Designing an antibody Fv against a Bacillus DUF2922 protein

The binder covers a helix, neighbouring strands and a loop on the DUF2922 domain-containing protein from Bacillus sp. FJAT-45350, a largely hydrophobic surface with an acidic edge. Every structure and outcome here is computed, and no binding has been measured.

Target sequence: MSKVLQLVFNTMGGSKRTFNIVNPAEPVDPVAVKAAMDTIVAEDIFNEGIVSIDRARLTERNVDVIELPMA

Starting design: VH: EVQLVESGGGLVQPGGSLRLSCAASGFSVSSYSMTWVRQAPGKGLEWIGYIAAGDGDTYYASWAKSRSTISRDTSKNTVYLQMGSLRAEDMAVYYCARSAAGDPYLIFAWGQGTTVTVSS VL: AIRMTQSPSSFSASTGDRVTITCQASESISFFLSWYQQKPGKAPKLLIYYSFILRSGVPSRFSGSGSGTDFTLTISSLQPEDFATYYCAQSSYKEGTEPVFGGGTKVEIK

Predicted starting complex, target first:
């Protein structure tokens, strides 16, 4: 199992920009994450036109393989 | 253009004091946390303290707390470091730095530094 | 206080080499880690913040990774201007903590 903390931003072009943090330290501190995302918006004026925060989310994906009886 | 220019370095006697200035341009010193960092000859970087954006609260490294004062003058757009009881180990280049607006530990801009020499 | 341990402290490399520098925090700092480059006689400059975000204007040969306690700075193909000392630092604000720089890693020409 691995978790990904996704930091999602709005861009000037209307698309989203996502930064993925694989296996983030837990528990995730929402105040610290918000402050970091505010910093990214404020300081990254030349990187893909990031204009505002969209969301942050912690995701986990599990895959169970179904072994099929094949001839 | 963000610029930081330190001044006030020079030769000091042990037990003396220093008062360094950091003139900022391209931004207001009250809008960002402003940080002082030093580097002794041939050594690494050492955090001294910062003055917070907005309210101007000050925070210091444990070793610096008893003998250091960070202040600012917003009308001159300048930050100051005053340090007393100087010793040989205080010989260093002193850098003024602008931190990120919401993260005082993250430094986006550095001055060129001013050198303080402590004679025996 | 959090301790930041960089390794190696120095090493020699040739132009074109892939270079990896590590930084270990004594306790978790999540992704709140920055990398600075310093050339002799110059002030440091920020390369990477929040472990993996390249500062605007930094060449794409630089990359960062890690979270928690173990962090890596990678230079995919070393250039002549990359011979410098690299410092990691905690980049988060936490009540009761002091920011700490790593001891530095000097990359020298072979």
């Amino acid at each position: 199992m691995s978790k990904v903390l996704q930091l999602v931003f709005n861009t000037m072009g209307g698309s989203k920009r996502t930064f993925n943090i694989v296996n983030p330290a837990e528990p995730v501190d929402p105040v610290a994450v918000k402050a970091a995302m505010d910093t990214i918006v404020a300081e990254d004026i030349f990187n893909e036109g990031i204009v505002s925060i969209d969301r942050a989310r912690l995701t986990e994906r599990n895959v169970d393989v179904i072994e099929l009886p094949m001839a | 253009e963000v610029q930081l220019v330190e001044s006030g370095g020079g030769l000091v006697q042990p037990g003396g004091s220093l008062r360094l200035s950091c003139a900022a341009s391209g931004f207001s010193v009250s809008s960002y946390s402003m940080t002082w960092v030093r580097q002794a000859p041939g050594k690494g970087l050492e955090w001294i303290g910062y003055i917070a954006a907005g309210d101007g609260d000050t925070y210091y490294a444990s070793w610096a707390k008893s003998r250091s004062t960070i202040s600012r003058d917003t009308s001159k757009n300048t930050v100051y470091l005053q340090m007393g009881s100087l010793r040989a180990e205080d010989m260093a280049v002193y850098y003024c730095a602008r931190s990120a607006a919401g993260d005082p530990y993250l430094i986006f801009a550095w001055g060129q530094g001013t050198t303080v020499t402590v004679s025996s | 206080a959090i301790r930041m341990t960089q390794s190696p402290s120095s090493f020699s490399a040739s132009t074109g080499d892939r270079v990896t520098i590590t930084c270990q925090a004594s306790e978790s700092i999540s992704f709140f880690l920055s990398w600075y480059q310093q050339k002799p006689g110059k002030a440091p400059k920020l390369l990477i913040y929040y472990s993996f975000i390249l500062r605007s204007g930094v060449p794409s040969r630089f990359s960062g990774s890690g979270s928690g306690t173990d962090f890596t700075l990678t230079i995919s193909s070393l250039q002549p201007e990359d011979f410098a000392t690299y410092y990691c630092a905690q980049s988060s604000y936490k009540e009761g903590t002091e920011p700490v720089f790593g001891g530095g890693t000097k990359v020298e020409i072979k």

Binder residues are marked HC (heavy chain) or LC (light chain) and numbered sequentially along each chain; unmarked residues are the target's. At the start, LC Phe31, LC Phe32 and LC Tyr50 gather around Ala36 on the helix, LC Phe52 and LC Ile53 cover Phe19 on a strand, and HC Arg98 forms a salt bridge with Glu43. Each step modifies the incumbent, the best design so far.

1. What do HC Tyr32Phe and LC Ile53Thr do to target engagement? They are predicted to weaken it, so the starting design stays. LC Ile53 rests against Phe19 and Ile40, whereas HC Tyr32 only grazes Glu43. A small, polar threonine may suit that hydrophobic patch poorly, but the variant cannot be placed reliably and neither change is isolated.

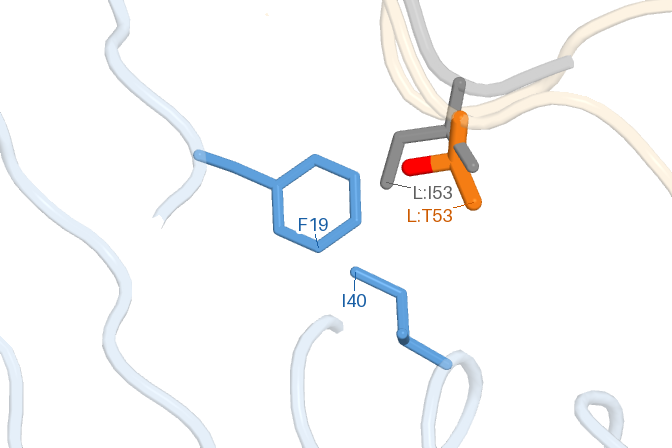
LC Ile53Thr beside Phe19 and Ile40, with the old side chain gray, the new one orange and target residues blue. Here and below, any dashes link polar atoms that lie close in one sampled model; the text counts only contacts that most of the models share.

2. Would HC Phe108Lys, LC Phe32Gly and LC Tyr49Arg mature affinity? No, predicted affinity erodes sharply, and they are dropped. In the incumbent, HC Phe108 lies against Glu43, LC Phe32 covers Ala32 and Ala36, and LC Tyr49 brushes Ile40 and Asp44. Removing three rings plausibly costs packing, though the new pose is too uncertain to interpret.

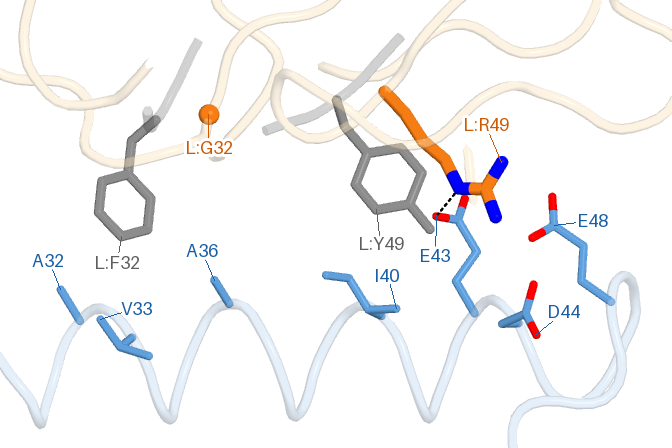
LC Tyr49Arg and LC Phe32Gly, with Ala32, Ala36, Ile40 and Asp44.

3. How does LC Ser30Asp rate for binding? It is predicted to be beneficial and is kept. The serine hardly reaches Ala25, while aspartate packs against this loop residue and hydrogen-bonds to its backbone. LC Ser67 also gains a bond to the Asn23 backbone, suggesting a better-held loop.

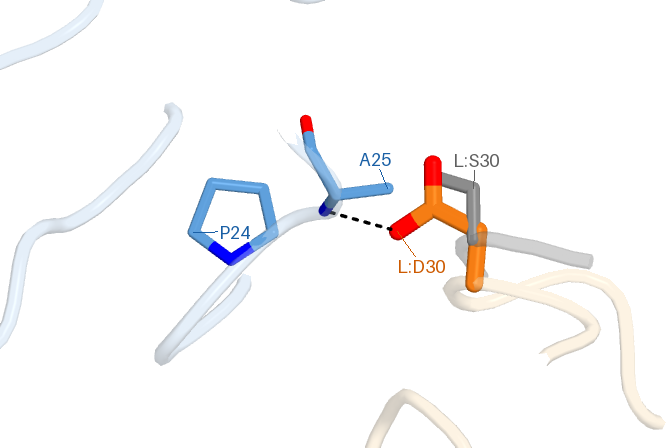
LC Ser30Asp beside Pro24 and Ala25.

4. What follows for engagement from HC Ala101Lys, HC Phe108Ile and LC Phe52Gln? Stronger engagement is predicted, and all three carry forward. HC Lys101 keeps a backbone hydrogen bond to Glu43 and adds packing against Ala42 and Glu43. HC Ile108 meets hydrophobic Ile45, whereas the ring lay against Thr39 and Glu43. LC Gln52 retains contact with Ile21 and hydrogen-bonds to the Val22 backbone. Any of these may help offset the loss of LC Asp30's hold on Ala25.

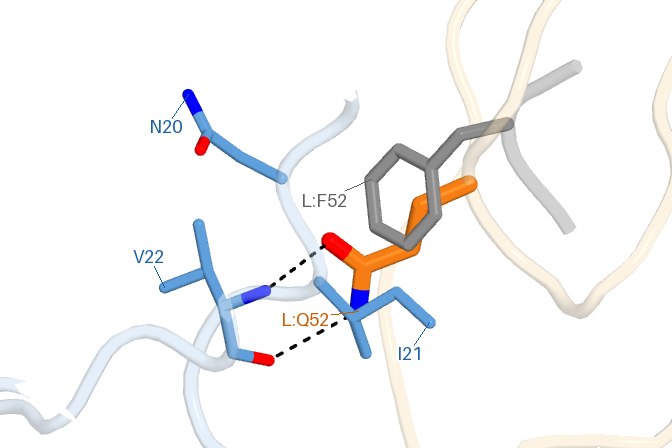
LC Phe52Gln beside Asn20, Ile21 and Val22.

5. Is HC Leu106Ile an affinity-maturing change? No, modelled affinity falls, and leucine stays. Its faint touch on Thr39 disappears, while HC Asp103 comes to rest there. These small differences do not explain the decline.

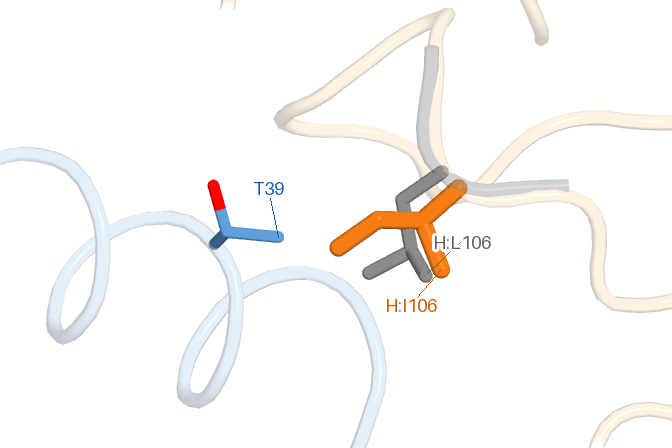
HC Leu106Ile near Thr39.

6. How would you rate LC Gln52Arg? It is very harmful to predicted binding, so glutamine stays. Arginine still lies against Ile21 but bonds to the backbone of Asn20 instead of Val22. LC Ser67 loses its bond to Ala25, and HC Lys101 leaves Ala42. The longer, charged side chain seems to fit this strand less well.

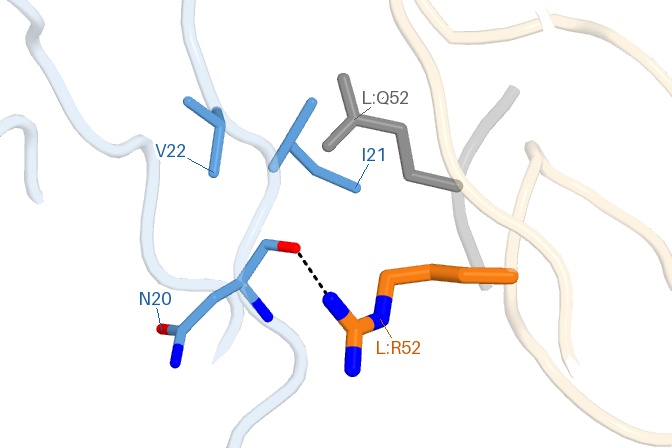
LC Gln52Arg beside Asn20, Ile21 and Val22.

7. How does engagement respond to HC Ile108Val, LC Ser51Thr and LC Ser56Asp? It is expected to weaken, and the incumbent stands. HC Val108 trades Ile45 for Glu43, and LC Thr51 loses a glancing contact with Ile21. LC Asp56 keeps the bond to the Phe46 backbone and adds one to Asn47, but sits close to Asp44. Charge repulsion or lost hydrophobic packing could outweigh that extra bond.

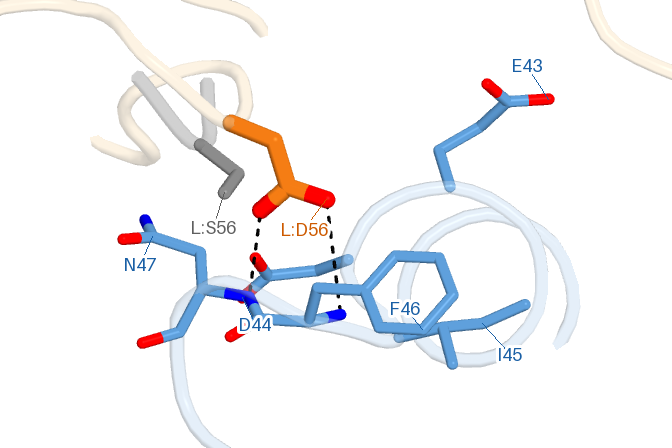
LC Ser56Asp near Asp44, Phe46 and Asn47, with the old binder laid onto the new pose.

8. Do HC Ser28Thr and HC Asp57Asn mature affinity? Yes, computed affinity rises, and both join the incumbent. Neither position touches the target consistently before or after, so their contacts offer no explanation. Removing a negative charge might help against an acidic target, but that is conjecture.

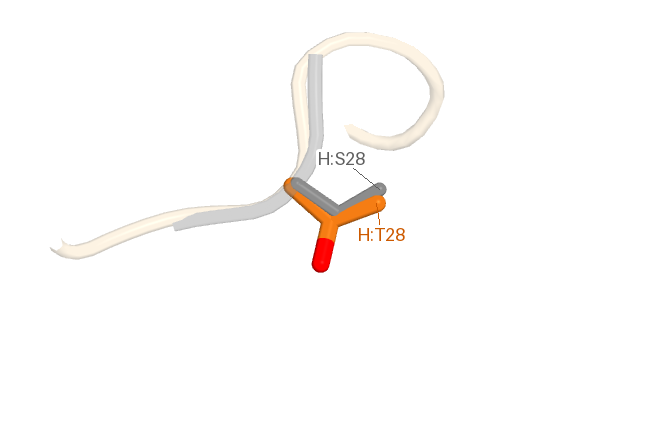
HC Ser28Thr, with no target residue close enough to draw.

9. How do HC Lys101His, LC Asp30Asn and LC Ser51Val rate together? They are predicted to be very harmful and are discarded. HC His101 keeps Ala42 and the backbone bond to Glu43, but lacks the one the incumbent now makes to Thr39. LC Asn30 removes a like charge near Asp29, while LC Val51 loses a light touch on Ile21. LC Ser67 switches its bond from Ala25 to Asn23. No single change can be blamed.

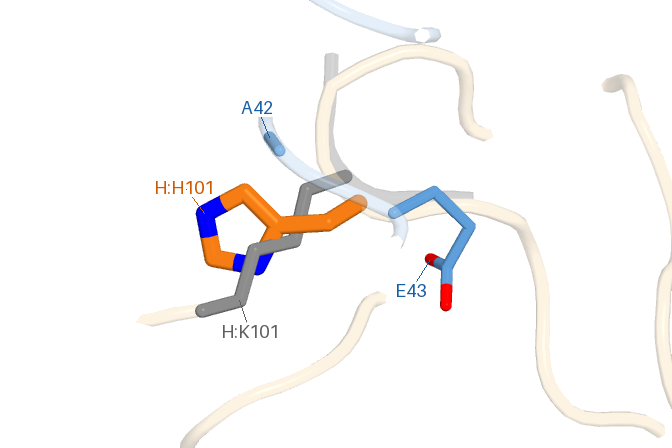
HC Lys101His beside Ala42 and Glu43.

10. What is the consequence of HC Lys101Arg, LC Asp30Ile and LC Tyr93Ile? Modelled engagement weakens, so none is kept. HC Arg101 also lacks the Thr39 bond, and LC Ile30 only skims Asp29 and Ala32. LC Tyr93 covers Ala32 and Ala35, contacts that isoleucine loses, perhaps because it is too short.

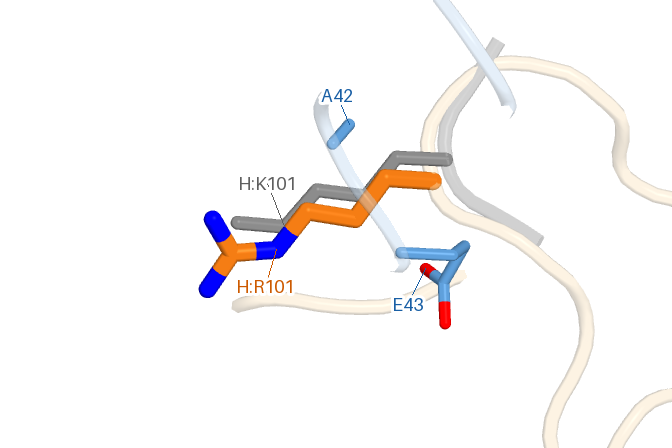
HC Lys101Arg beside Ala42 and Glu43.

11. Would HC Gly102Tyr count as affinity-maturing? No, predicted affinity drops steeply, and glycine stays. Glycine scarcely meets Thr39, whereas tyrosine packs against Asp38 and Ala42. However, the binder shifts, HC Lys101 loses Thr39 and Ala42, and LC Phe31 leaves Leu5. The ring apparently makes room for itself at the expense of existing contacts.

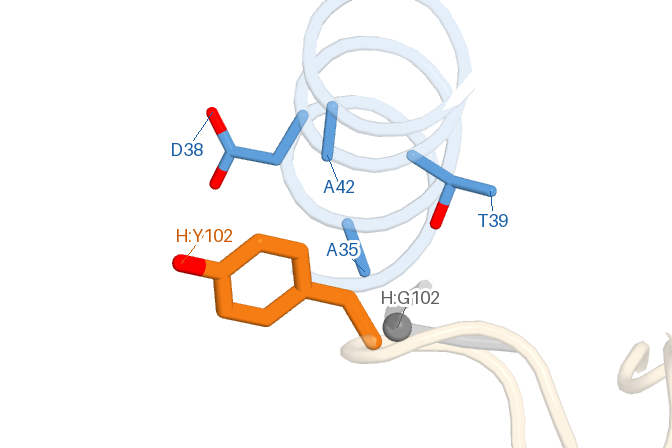
HC Gly102Tyr with Ala35, Asp38, Thr39 and Ala42.

12. How does LC Tyr50Phe rate as a modification? It harms computed binding and is set aside. The ring keeps Ala36 and Ile40 and adds Thr39, but LC Tyr93 loses Ala32 and Ala35. The hydroxyl may help seat the light chain, although its initial hydrogen bond to Thr39 is not seen in the incumbent.

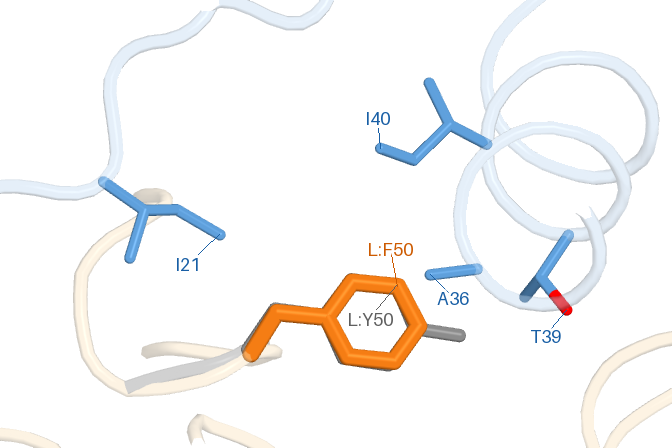
LC Tyr50Phe with Ile21, Ala36, Thr39 and Ile40.

13. What happens to engagement with HC Asp103Phe, LC Gln52Ile and LC Glu95Val? It is predicted to weaken, leaving the incumbent in place. HC Phe103 exchanges a faint contact with Thr39 for packing against Ala35 and Ala36, while LC Phe32 loses Ala36, so the rings may compete. LC Ile52 lies along Phe19, Asn20 and Ile21 but cannot make glutamine's bond to Val22. LC position 95 has no lasting contact either way.

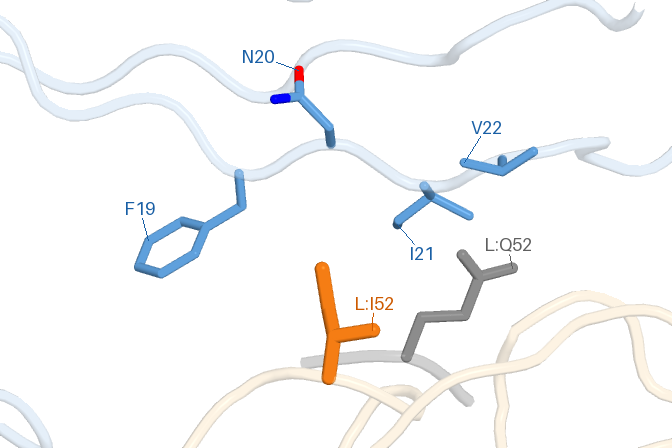
LC Gln52Ile with Phe19, Asn20, Ile21 and Val22.

14. Would HC Ile108Phe and LC Gln52Phe mature affinity? No, modelled affinity erodes greatly, and both are rejected. HC Phe108 leaves Ile45 for Thr39 and Glu43, and LC Phe52 regains Phe19 but loses the Val22 bond. The pose moves, and HC Lys101 loses Thr39 and Ala42. This reversal supports the pair introduced in step 4 without separating their contributions.

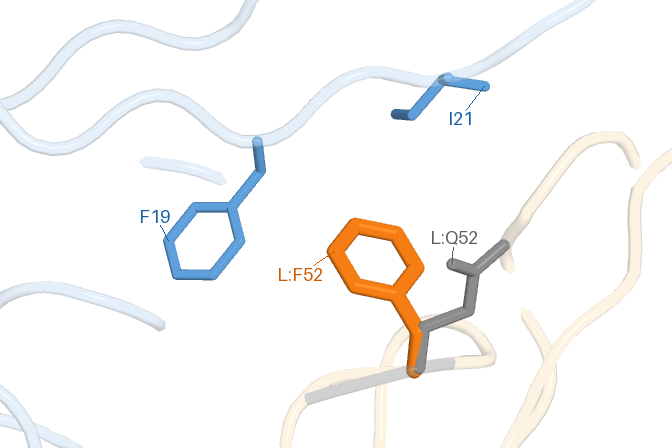
LC Gln52Phe beside Phe19 and Ile21, with the old binder laid onto the new pose.

15. How would you rate HC Ala100Arg with LC Ser56Lys? The pair is very harmful to predicted binding and is dropped. Alanine simply rests against Glu43, whereas HC Arg100 forms a salt bridge with it and reaches Thr39 and Ala42. HC Lys101 loses those two residues, possibly through crowding. LC Lys56 extends to Glu48 and bonds to the backbone of Asn47 instead of Phe46.

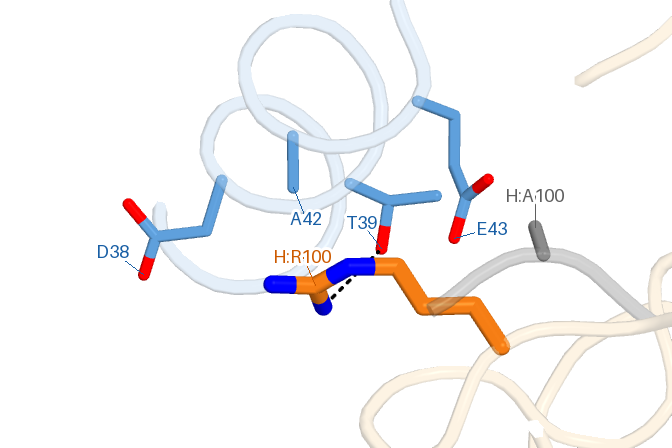
HC Ala100Arg with Asp38, Thr39, Ala42 and Glu43.

16. What do HC Ser99Thr, LC Asp30Ser and LC Gln52Ile mean for engagement? Weaker engagement is expected, and the incumbent holds. HC Thr99 loses a marginal contact with Glu43, LC Ser30 removes the charge near Asp29 but only grazes Ala25, and LC Ile52 again forfeits the Val22 bond. The binder also shifts and loses the salt bridge from HC Arg98 to Glu43, which may add to the cost.

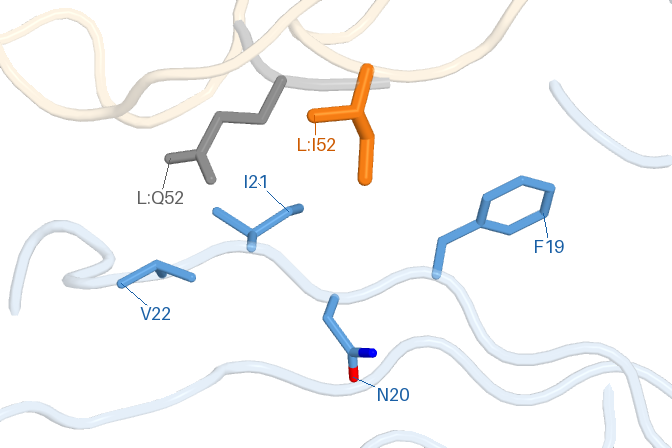
LC Gln52Ile beside the strand from Phe19 to Val22.

The best design overall carries HC Ser28Thr, HC Asp57Asn, HC Ala101Lys, HC Phe108Ile, LC Ser30Asp and LC Phe52Gln. It is predicted to bind far better than the start, with a confidently modelled interface.

Final design: VH: EVQLVESGGGLVQPGGSLRLSCAASGFTVSSYSMTWVRQAPGKGLEWIGYIAAGDGNTYYASWAKSRSTISRDTSKNTVYLQMGSLRAEDMAVYYCARSAKGDPYLIIAWGQGTTVTVSS VL: AIRMTQSPSSFSASTGDRVTITCQASESIDFFLSWYQQKPGKAPKLLIYYSQILRSGVPSRFSGSGSGTDFTLTISSLQPEDFATYYCAQSSYKEGTEPVFGGGTKVEIK

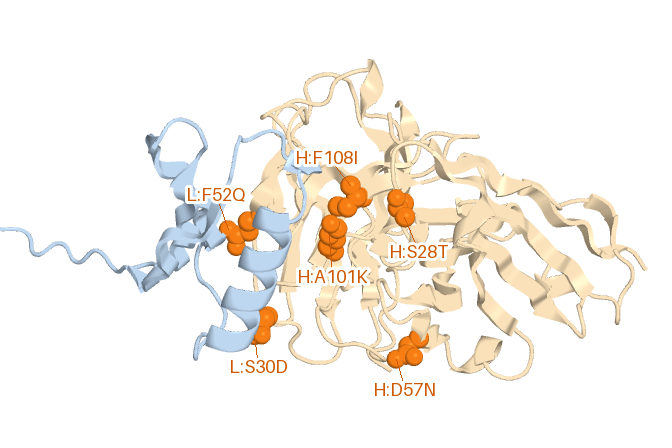
The final complex, with the target pale blue, the binder pale orange and changed side chains as orange spheres.

The predictions favor aromatic side chains at LC positions 31, 32, 49, 50 and 93 over the helix and adjoining hydrophobic surface, with tyrosine preferred at LC 50 and isoleucine at LC 53 against Phe19. On the strand, they favor glutamine at LC 52, which both packs and bonds to the Val22 backbone. Near the helix end, they favor HC Arg98 pairing with Glu43, HC Lys101 against Ala42, HC Ile108 against Ile45, and small residues at HC 100 and HC 102. LC Asp30 helps when introduced, though it ends up near Asp29 and its later value is uncertain.

Many of these preferences rest on grouped changes or on contacts alone. With that caution, the predictions argue against stripping the light chain's helix-facing rings, placing an acid beside Asp44, or adding bulk that wins new contacts by displacing established ones.